# Mutating a minibinder against ribosomal silencing factor RsfS

Target, RsfS from Desulfovibrionales: MEEKIEQIVTWLSDKKGTNIKALDVRGFSPLTETMIFVTARSAKHAQSLADEVMQKLAEKKWEFFGVEGMQAGQWVLVDCNDVIVHVFQDEMRSMYNVEGLYSKAEAMELPASVTAGEGK

Starting binder, 72 residues: DKSDKIIEILIDFLRFIRYIVKRFYRRLKRLFERKKKSDGFPEEVKELVKDLFKELDDLIKEFIKAFQKVLR

The two are predicted to dock like this:
């Protein structure tokens, strides 16, 4: 797993994002290489997750091309160039089923620290 | 109620479409800037456009399903 992807999913987990999934979308999307999906509990939480990613990208001097949907906090998209992070409130995640568009893409293994809370 | 939910879905969908178009434009711009000894350039552009339309088509189908859930 690439360091950038491993770090981003860890940042999201540390900020209590849930149901984190990373998909290798090369060959399935012309837009990027990896898509990360995470669930937020509220609009404020979605904004906090997106802010964390943006702040940490700046600290690492990693690419950040923009953010969409931040004010509404229902579906926040953080464009990290070769990685796109999708932050959804739970209802919107299931309703829009954006990750279902890439259901044939290979799901990447997440660090044990990220999945530890989900396994219990 | 249903009207408010439909509007929310439309706004989210339009925002994502705008984002896809912006990323596509950025990708095309990079292809043109690389210039030069590209012997596959027309085919690269053709494949990129084809992949974009396929992804948009799939997204539209999911958006219609979202509308159907609200109207139920």
């Amino acid at each position: 797993m690439e360091e950038k992807i491993e770090q981003i999913v860890t940042w999201l987990s540390d900020k209590k994002g849930t149901n984190i999934k990373a998909l290798d979308v090369r060959g399935f999307s012309p837009l990027t290489e990896t898509m990360i999906f995470v669930t937020a509990r509220s609009a404020k939480h979605a904004q906090s997750l997106a802010d964390e990613v943006m702040q940490k990208l700046a600290e690492k001097k990693w690419e950040f091309f923009g953010v969409e949907g931040m004010q509404a906090g229902q579906w926040v998209l953080v464009d990290c160039n070769d990685v796109i992070v999708h932050v959804f409130q739970d209802e919107m995640r299931s309703m829009y089923n954006v990750e279902g568009l890439y259901s044939k893409a290979e799901a990447m293994e997440l660090p044990a620290s990220v999945t530890a809370g989900e396994g219990k | 109620d249903k009207s408010d939910k439909i509007i929310e879905i439309l706004i989210d969908f339009l925002r994502f479409i705008r984002y896809i178009v912006k990323r596509f434009y950025r990708r095309l711009k990079r292809l043109f800037e690389r210039k030069k000894k590209s012997d596959g350039f027309p085919e690269e552009v053709k494949e990129l456009v084809k992949d974009l339309f396929k992804e948009l088509d799939d997204l539209i189908k999911e958006f219609i399903k979202a509308f159907q859930k609200v109207l139920r």

The site spanned a strand surface of RsfS (F65, E68, W75, L77, D79, I84, H86), a loop (S29 to T32) and a largely helical stretch (E91 to Y102). The binder's first helix lay mainly across the strands, while its second met the loop and the helical stretch.

All structures and binding effects here were computed, so however plausible, they remain predictions. Every mutation was in the binder, and each mutant was built on and compared with the template, the best design up to that point.

## 1. E8D and L52F

With E8D and L52F present, the binder's predicted hold on the target stayed about the same. In helix 1, E8 and the shorter D8 both only grazed target Q74 and Y96. In helix 2, F52 came no further into contact with target P30 than leucine had. Both positions appeared peripheral, and the template was kept.

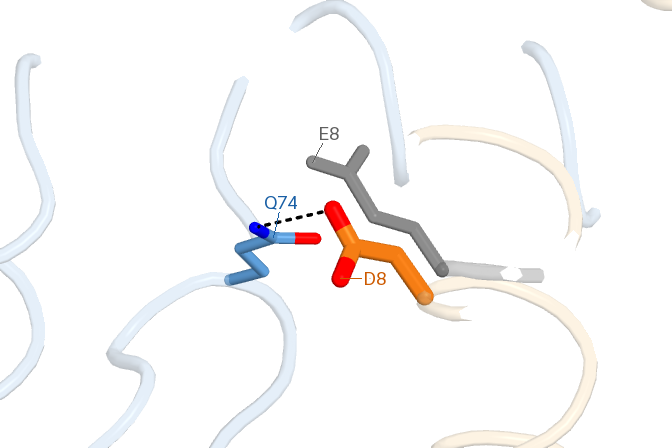
E8D beside target Q74, with the old side chain in gray, the new one in orange and the target in blue. Dashes in these pictures mark polar contacts in a single prediction; a bond that most other predictions lack is treated as absent in the text.

## 2. R15H and E55D

Compared with the template, the R15H/E55D mutant lost predicted affinity. It had no reliable modelled pose and was dropped. In the template, R15 of helix 1 lay against target E68 and G69, while E55 of helix 2 hydrogen-bonded to target S29 and Y102 and touched L31. Both replacements were shorter, so lost reach at either position could have been responsible.

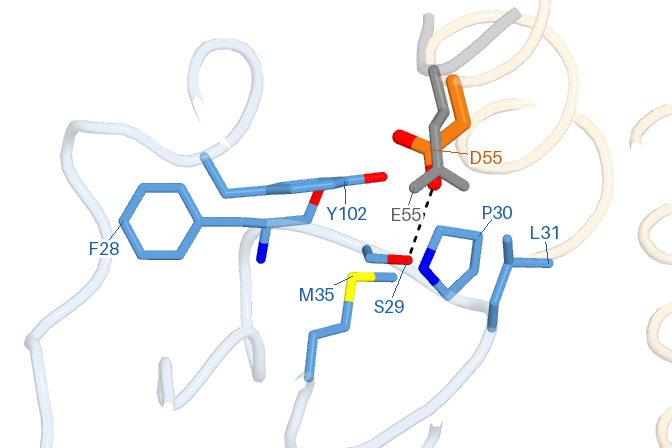
E55D with target F28, S29, P30, L31, M35 and Y102.

## 3. E8D and L52M

Modelling judged E8D with L52M inconsequential. This time D8 rested against target Q74, while the flexible M52 only brushed target P30. Leucine, phenylalanine and methionine had all stayed at the margin there, and the template stood.

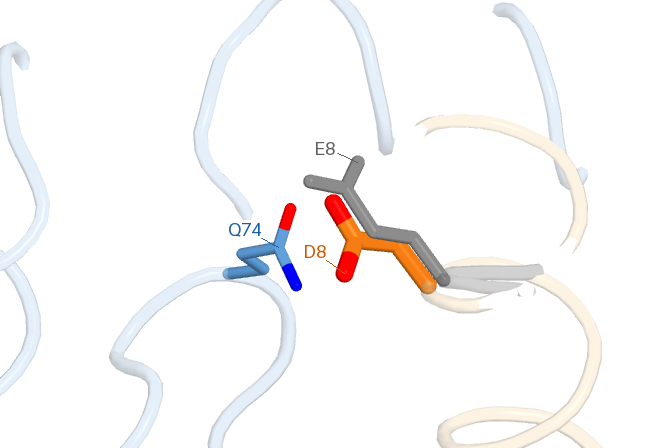
E8D next to target Q74.

## 4. I20L and E62Q

Given I20L and E62Q, the binder was expected to hold about as firmly as before. L20, in helix 1, preserved the hydrophobic contact with target L31. In helix 2, E62 had hydrogen-bonded to target N97; the neutral Q62 bonded to the backbone of target Y96 and N97 and still lay against L101. The charge seemed dispensable, but neither mutation was adopted.

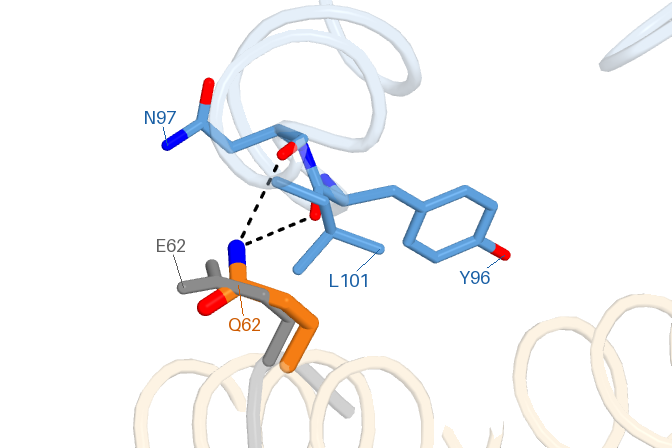
E62Q with target Y96, N97 and L101.

## 5. R23K and R27K

Relative to the template, the R23K/R27K mutant gained predicted affinity. In helix 1, K23 kept the salt bridge to target D79 and the hydrogen bond to the N81 backbone, giving up a bond to the L31 backbone but adding contact with I84. K27 bonded to the backbone of target P30, as arginine had. The slimmer lysine may have fitted better at position 23, though the two mutations were not separated. This mutant became the template.

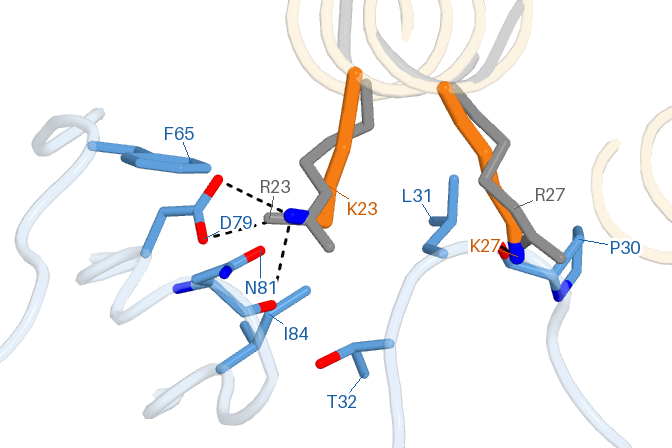
R23K and R27K with target P30, L31, T32, F65, D79, N81 and I84.

## 6. E8H and F16N

The computed verdict on E8H with F16N was strongly detrimental. No trustworthy pose emerged, and the mutant was discarded. F16, in the middle of helix 1, had covered target W75, L77 and H86, a largely aromatic and hydrophobic patch that a small polar asparagine would cover poorly. That seemed a likelier cause than the histidine at peripheral position 8.

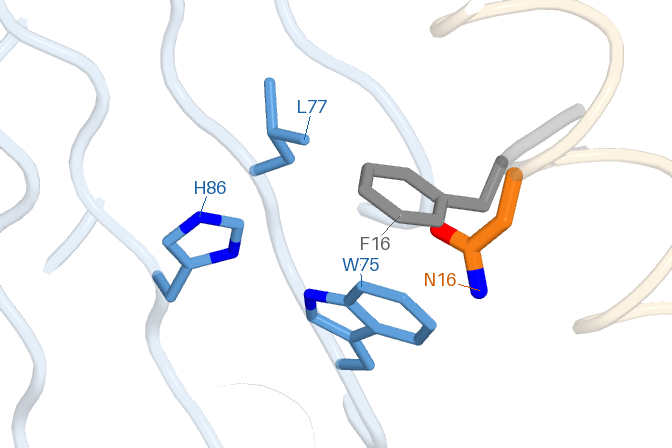
F16N laid onto the template's pose, with target W75, L77 and H86.

## 7. I9L and D51A

Once I9L and D51A were present, the predicted hold tightened. I9, in helix 1, had touched target M95 and Y96, whereas L9 touched only Y96. In helix 2, A51 sat against target P30 as aspartate had. These contacts did not explain the gain. Removing a charge beside a nonpolar proline may have helped, as may the greater helix propensity of both new residues. Both were carried forward.

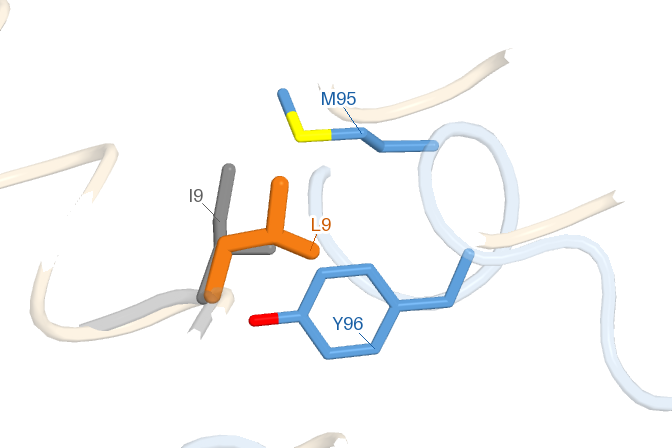
I9L with target M95 and Y96.

## 8. R30N and E55T

Against the template, the R30N/E55T mutant showed lower predicted affinity. Binder R30, in helix 1, had only skimmed target F65 and N81, and asparagine made no lasting contact. T55 lost the hydrogen bonds to target S29 and Y102 and merely brushed P30 and Y102. This was probably the greater cost, and a new contact between binder D58 and target L101 did not offset it. The template was retained.

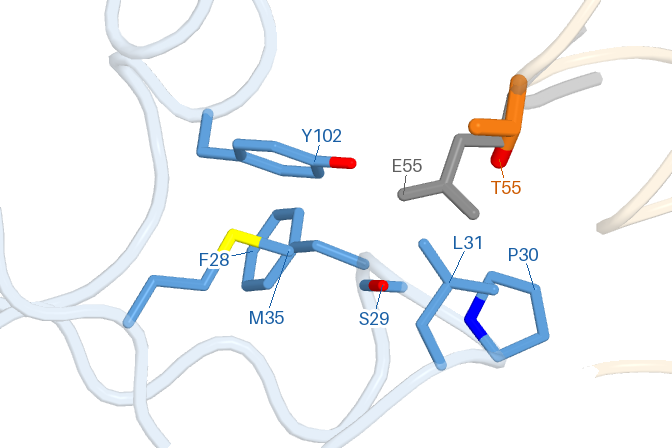
E55T with target F28, S29, P30, L31, M35 and Y102.

## 9. R26K and A66R

Modelling found R26K with A66R highly detrimental. The mutant could not be placed with confidence and was dropped. R26, in helix 1, had lain against target F65 and formed a salt bridge with D79, while A66, in helix 2, had sat against target M95. Lysine kept the charge but may have lacked the reach, or a bulky arginine may have crowded the space alanine occupied.

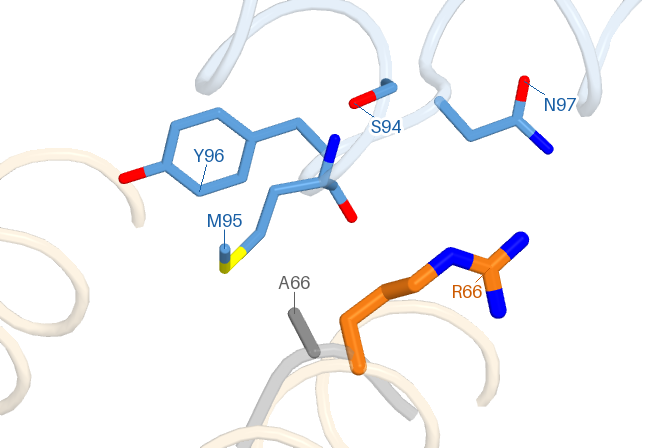
A66R with target S94, M95, Y96 and N97.

## 10. K27R and E55K

With K27R and E55K in place, the hold was predicted to loosen sharply, and no dependable pose was found. K27R restored the starting residue, which had also bonded to the backbone of target P30, so suspicion fell mainly on E55K. Unlike glutamate, lysine could not accept hydrogen bonds from the hydroxyls of target S29 and Y102. Neither mutation was kept.

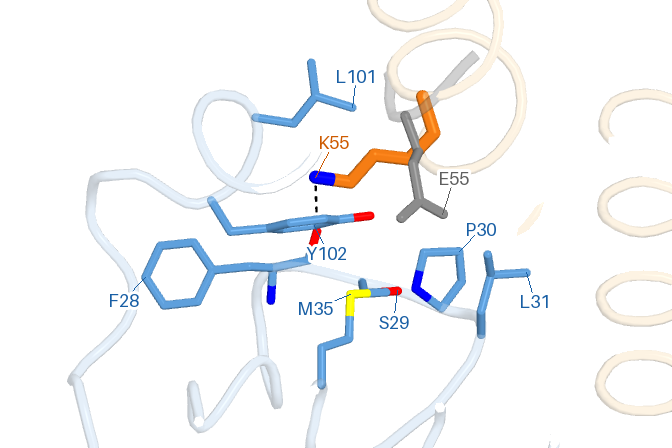
E55K with target F28, S29, P30, L31, M35, L101 and Y102.

## 11. R15S and K22R

Next to the template, the R15S/K22R mutant had weaker predicted affinity. R22, in helix 1, maintained the salt bridge that lysine had made with target E68. The short S15, however, left target G69 and scarcely reached E68. Losing a long cationic side chain beside that acid was the likelier cause, and the template stayed.

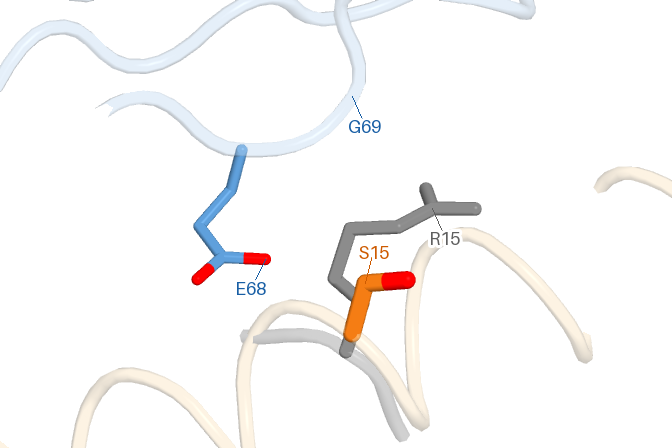
R15S with target E68 and G69.

## 12. R15N and E62H

The R15N/E62H mutant was computed to be detrimental. N15 made no persistent contact with the target. H62 still lay against target L101 but lost the hydrogen bond to N97, and binder A66 lost contact with target M95. With both helices giving up interactions, neither mutation could be singled out, and both were dropped.

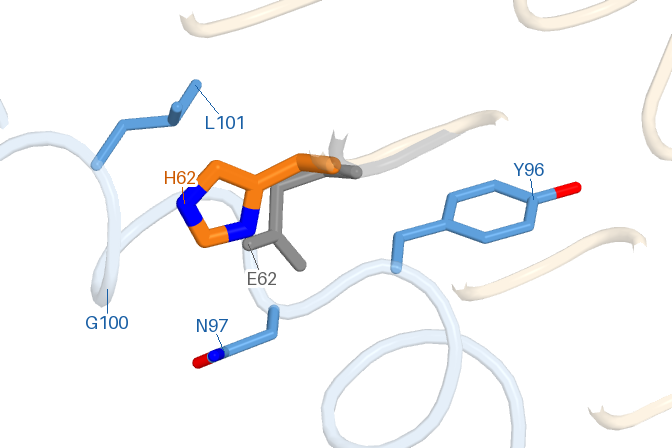
E62H with target Y96, N97, G100 and L101.

## 13. R18N and Y19H

With R18N and Y19H present, the predicted hold was essentially unchanged. In helix 1, N18 gave up the salt bridge to target E68. H19 lost tyrosine's contact with target I84 but still touched E68 and L77 and hydrogen-bonded to D79, so a smaller polar ring appeared adequate. Elsewhere, binder R15 lost contact with target E68, and binder K69 gained a possibly compensating bond to the target M95 backbone. The template remained.

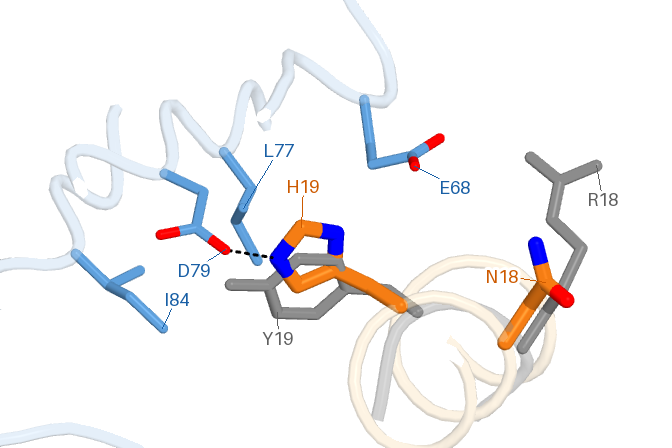
Y19H and R18N with target E68, L77, D79 and I84.

## 14. F16L and E55R

In comparison with the template, the F16L/E55R mutant suffered a large loss of predicted affinity. It had no credible pose and was discarded. Leucine remained hydrophobic but offered no flat ring to target W75, L77 and H86, while arginine reversed the charge facing target S29 and Y102. Since E55K had accompanied a similar loss, this mutant could not show whether leucine alone would be tolerated.

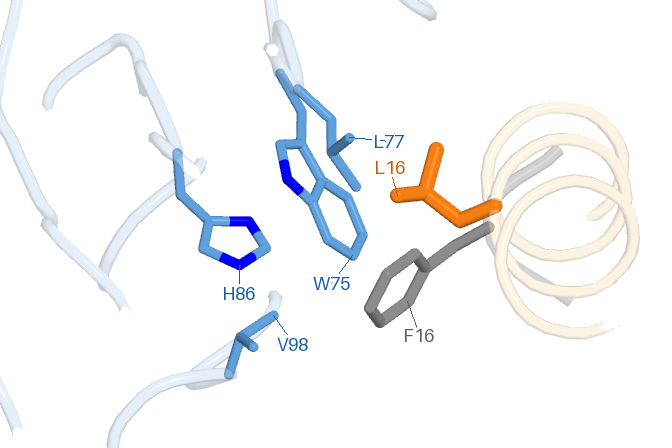
F16L with target W75, L77, H86 and V98.

## 15. E8Q and V70I

Modelling rated E8Q with V70I beneficial. E8, which by now rested against target Q74, became an amide able to both donate and accept hydrogen bonds, and it formed one with Q74. Near the end of helix 2, I70 kept valine's contact with target M95 using a larger hydrophobic side chain. Binder F13, F24 and D58 also gained contacts with target Y96, L31 and L101, respectively, suggesting a closer overall fit. The pair entered the template together.

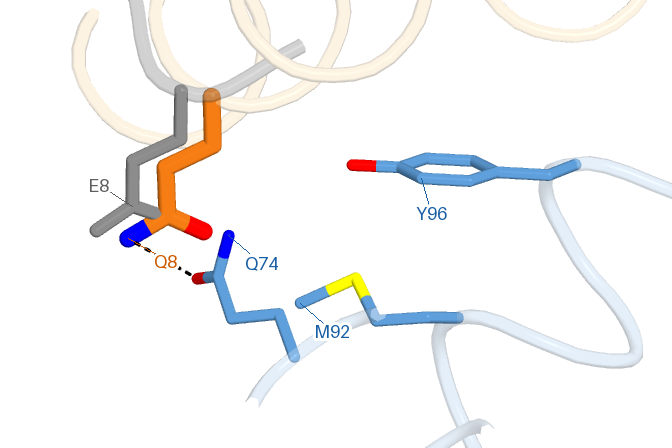
E8Q with target Q74, M92 and Y96.

## 16. R15M and D58N

Given R15M and D58N, the hold was expected to loosen. M15 still touched target E68 and traded G69 for W75, but carried no positive charge. In helix 2, N58 only grazed target L101, which aspartate had rested against, and binder F24 lost its contacts with target P30 and L31. Length alone may not have sufficed at position 15, although D58N could also have been responsible. The template was kept.

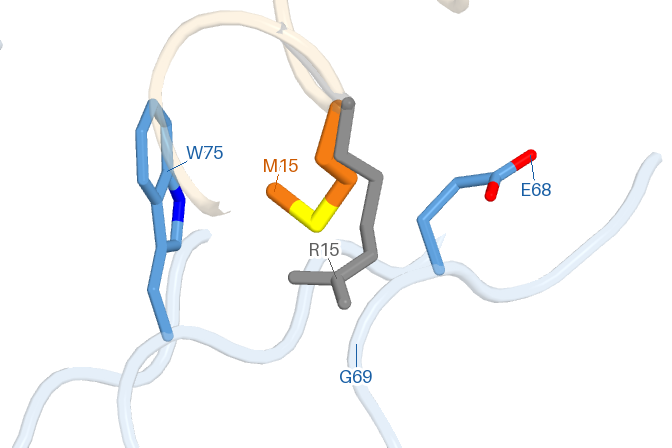
R15M with target E68, G69 and W75.

## The best design

Mutant 15 was the best overall, carrying E8Q, I9L, R23K, R27K, D51A and V70I. Its interface was modelled with confidence, and it was predicted to bind far better than the starting design.

Final sequence: DKSDKIIQLLIDFLRFIRYIVKKFYRKLKRLFERKKKSDGFPEEVKELVKALFKELDDLIKEFIKAFQKILR

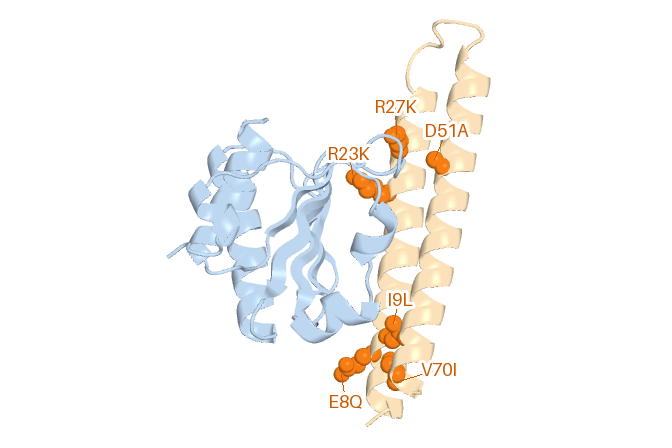
The whole final complex, with the target in pale blue, the binder in pale orange and side chains that differ from the start as orange spheres.

## What RsfS wanted from a binder

Along helix 1, the predictions favored an aromatic F16 over target W75, L77 and H86, a long cationic R15 beside target E68, and a hydrogen-bonding ring at position 19 facing target D79. They also favored lysines at 23 and 27, reaching target D79 and the P30 backbone, respectively.

Along helix 2, they favored E55 bonding to target S29 and Y102, glutamate or glutamine at 62 near target N97, and a small A66 against target M95. Toward the edges, Q8, L9, A51 and I70 belonged to the predicted gains, while position 52 and the salt bridge from R18 seemed to matter little.

The predictions argued against shortening E55 or reversing its charge, removing the ring of F16, replacing R15 with a shorter or neutral residue, and combining R26K with a bulky residue at 66. Because mutations always came in pairs, these preferences were inferences, best supported at positions 15 and 55, where varied replacements all accompanied predicted losses.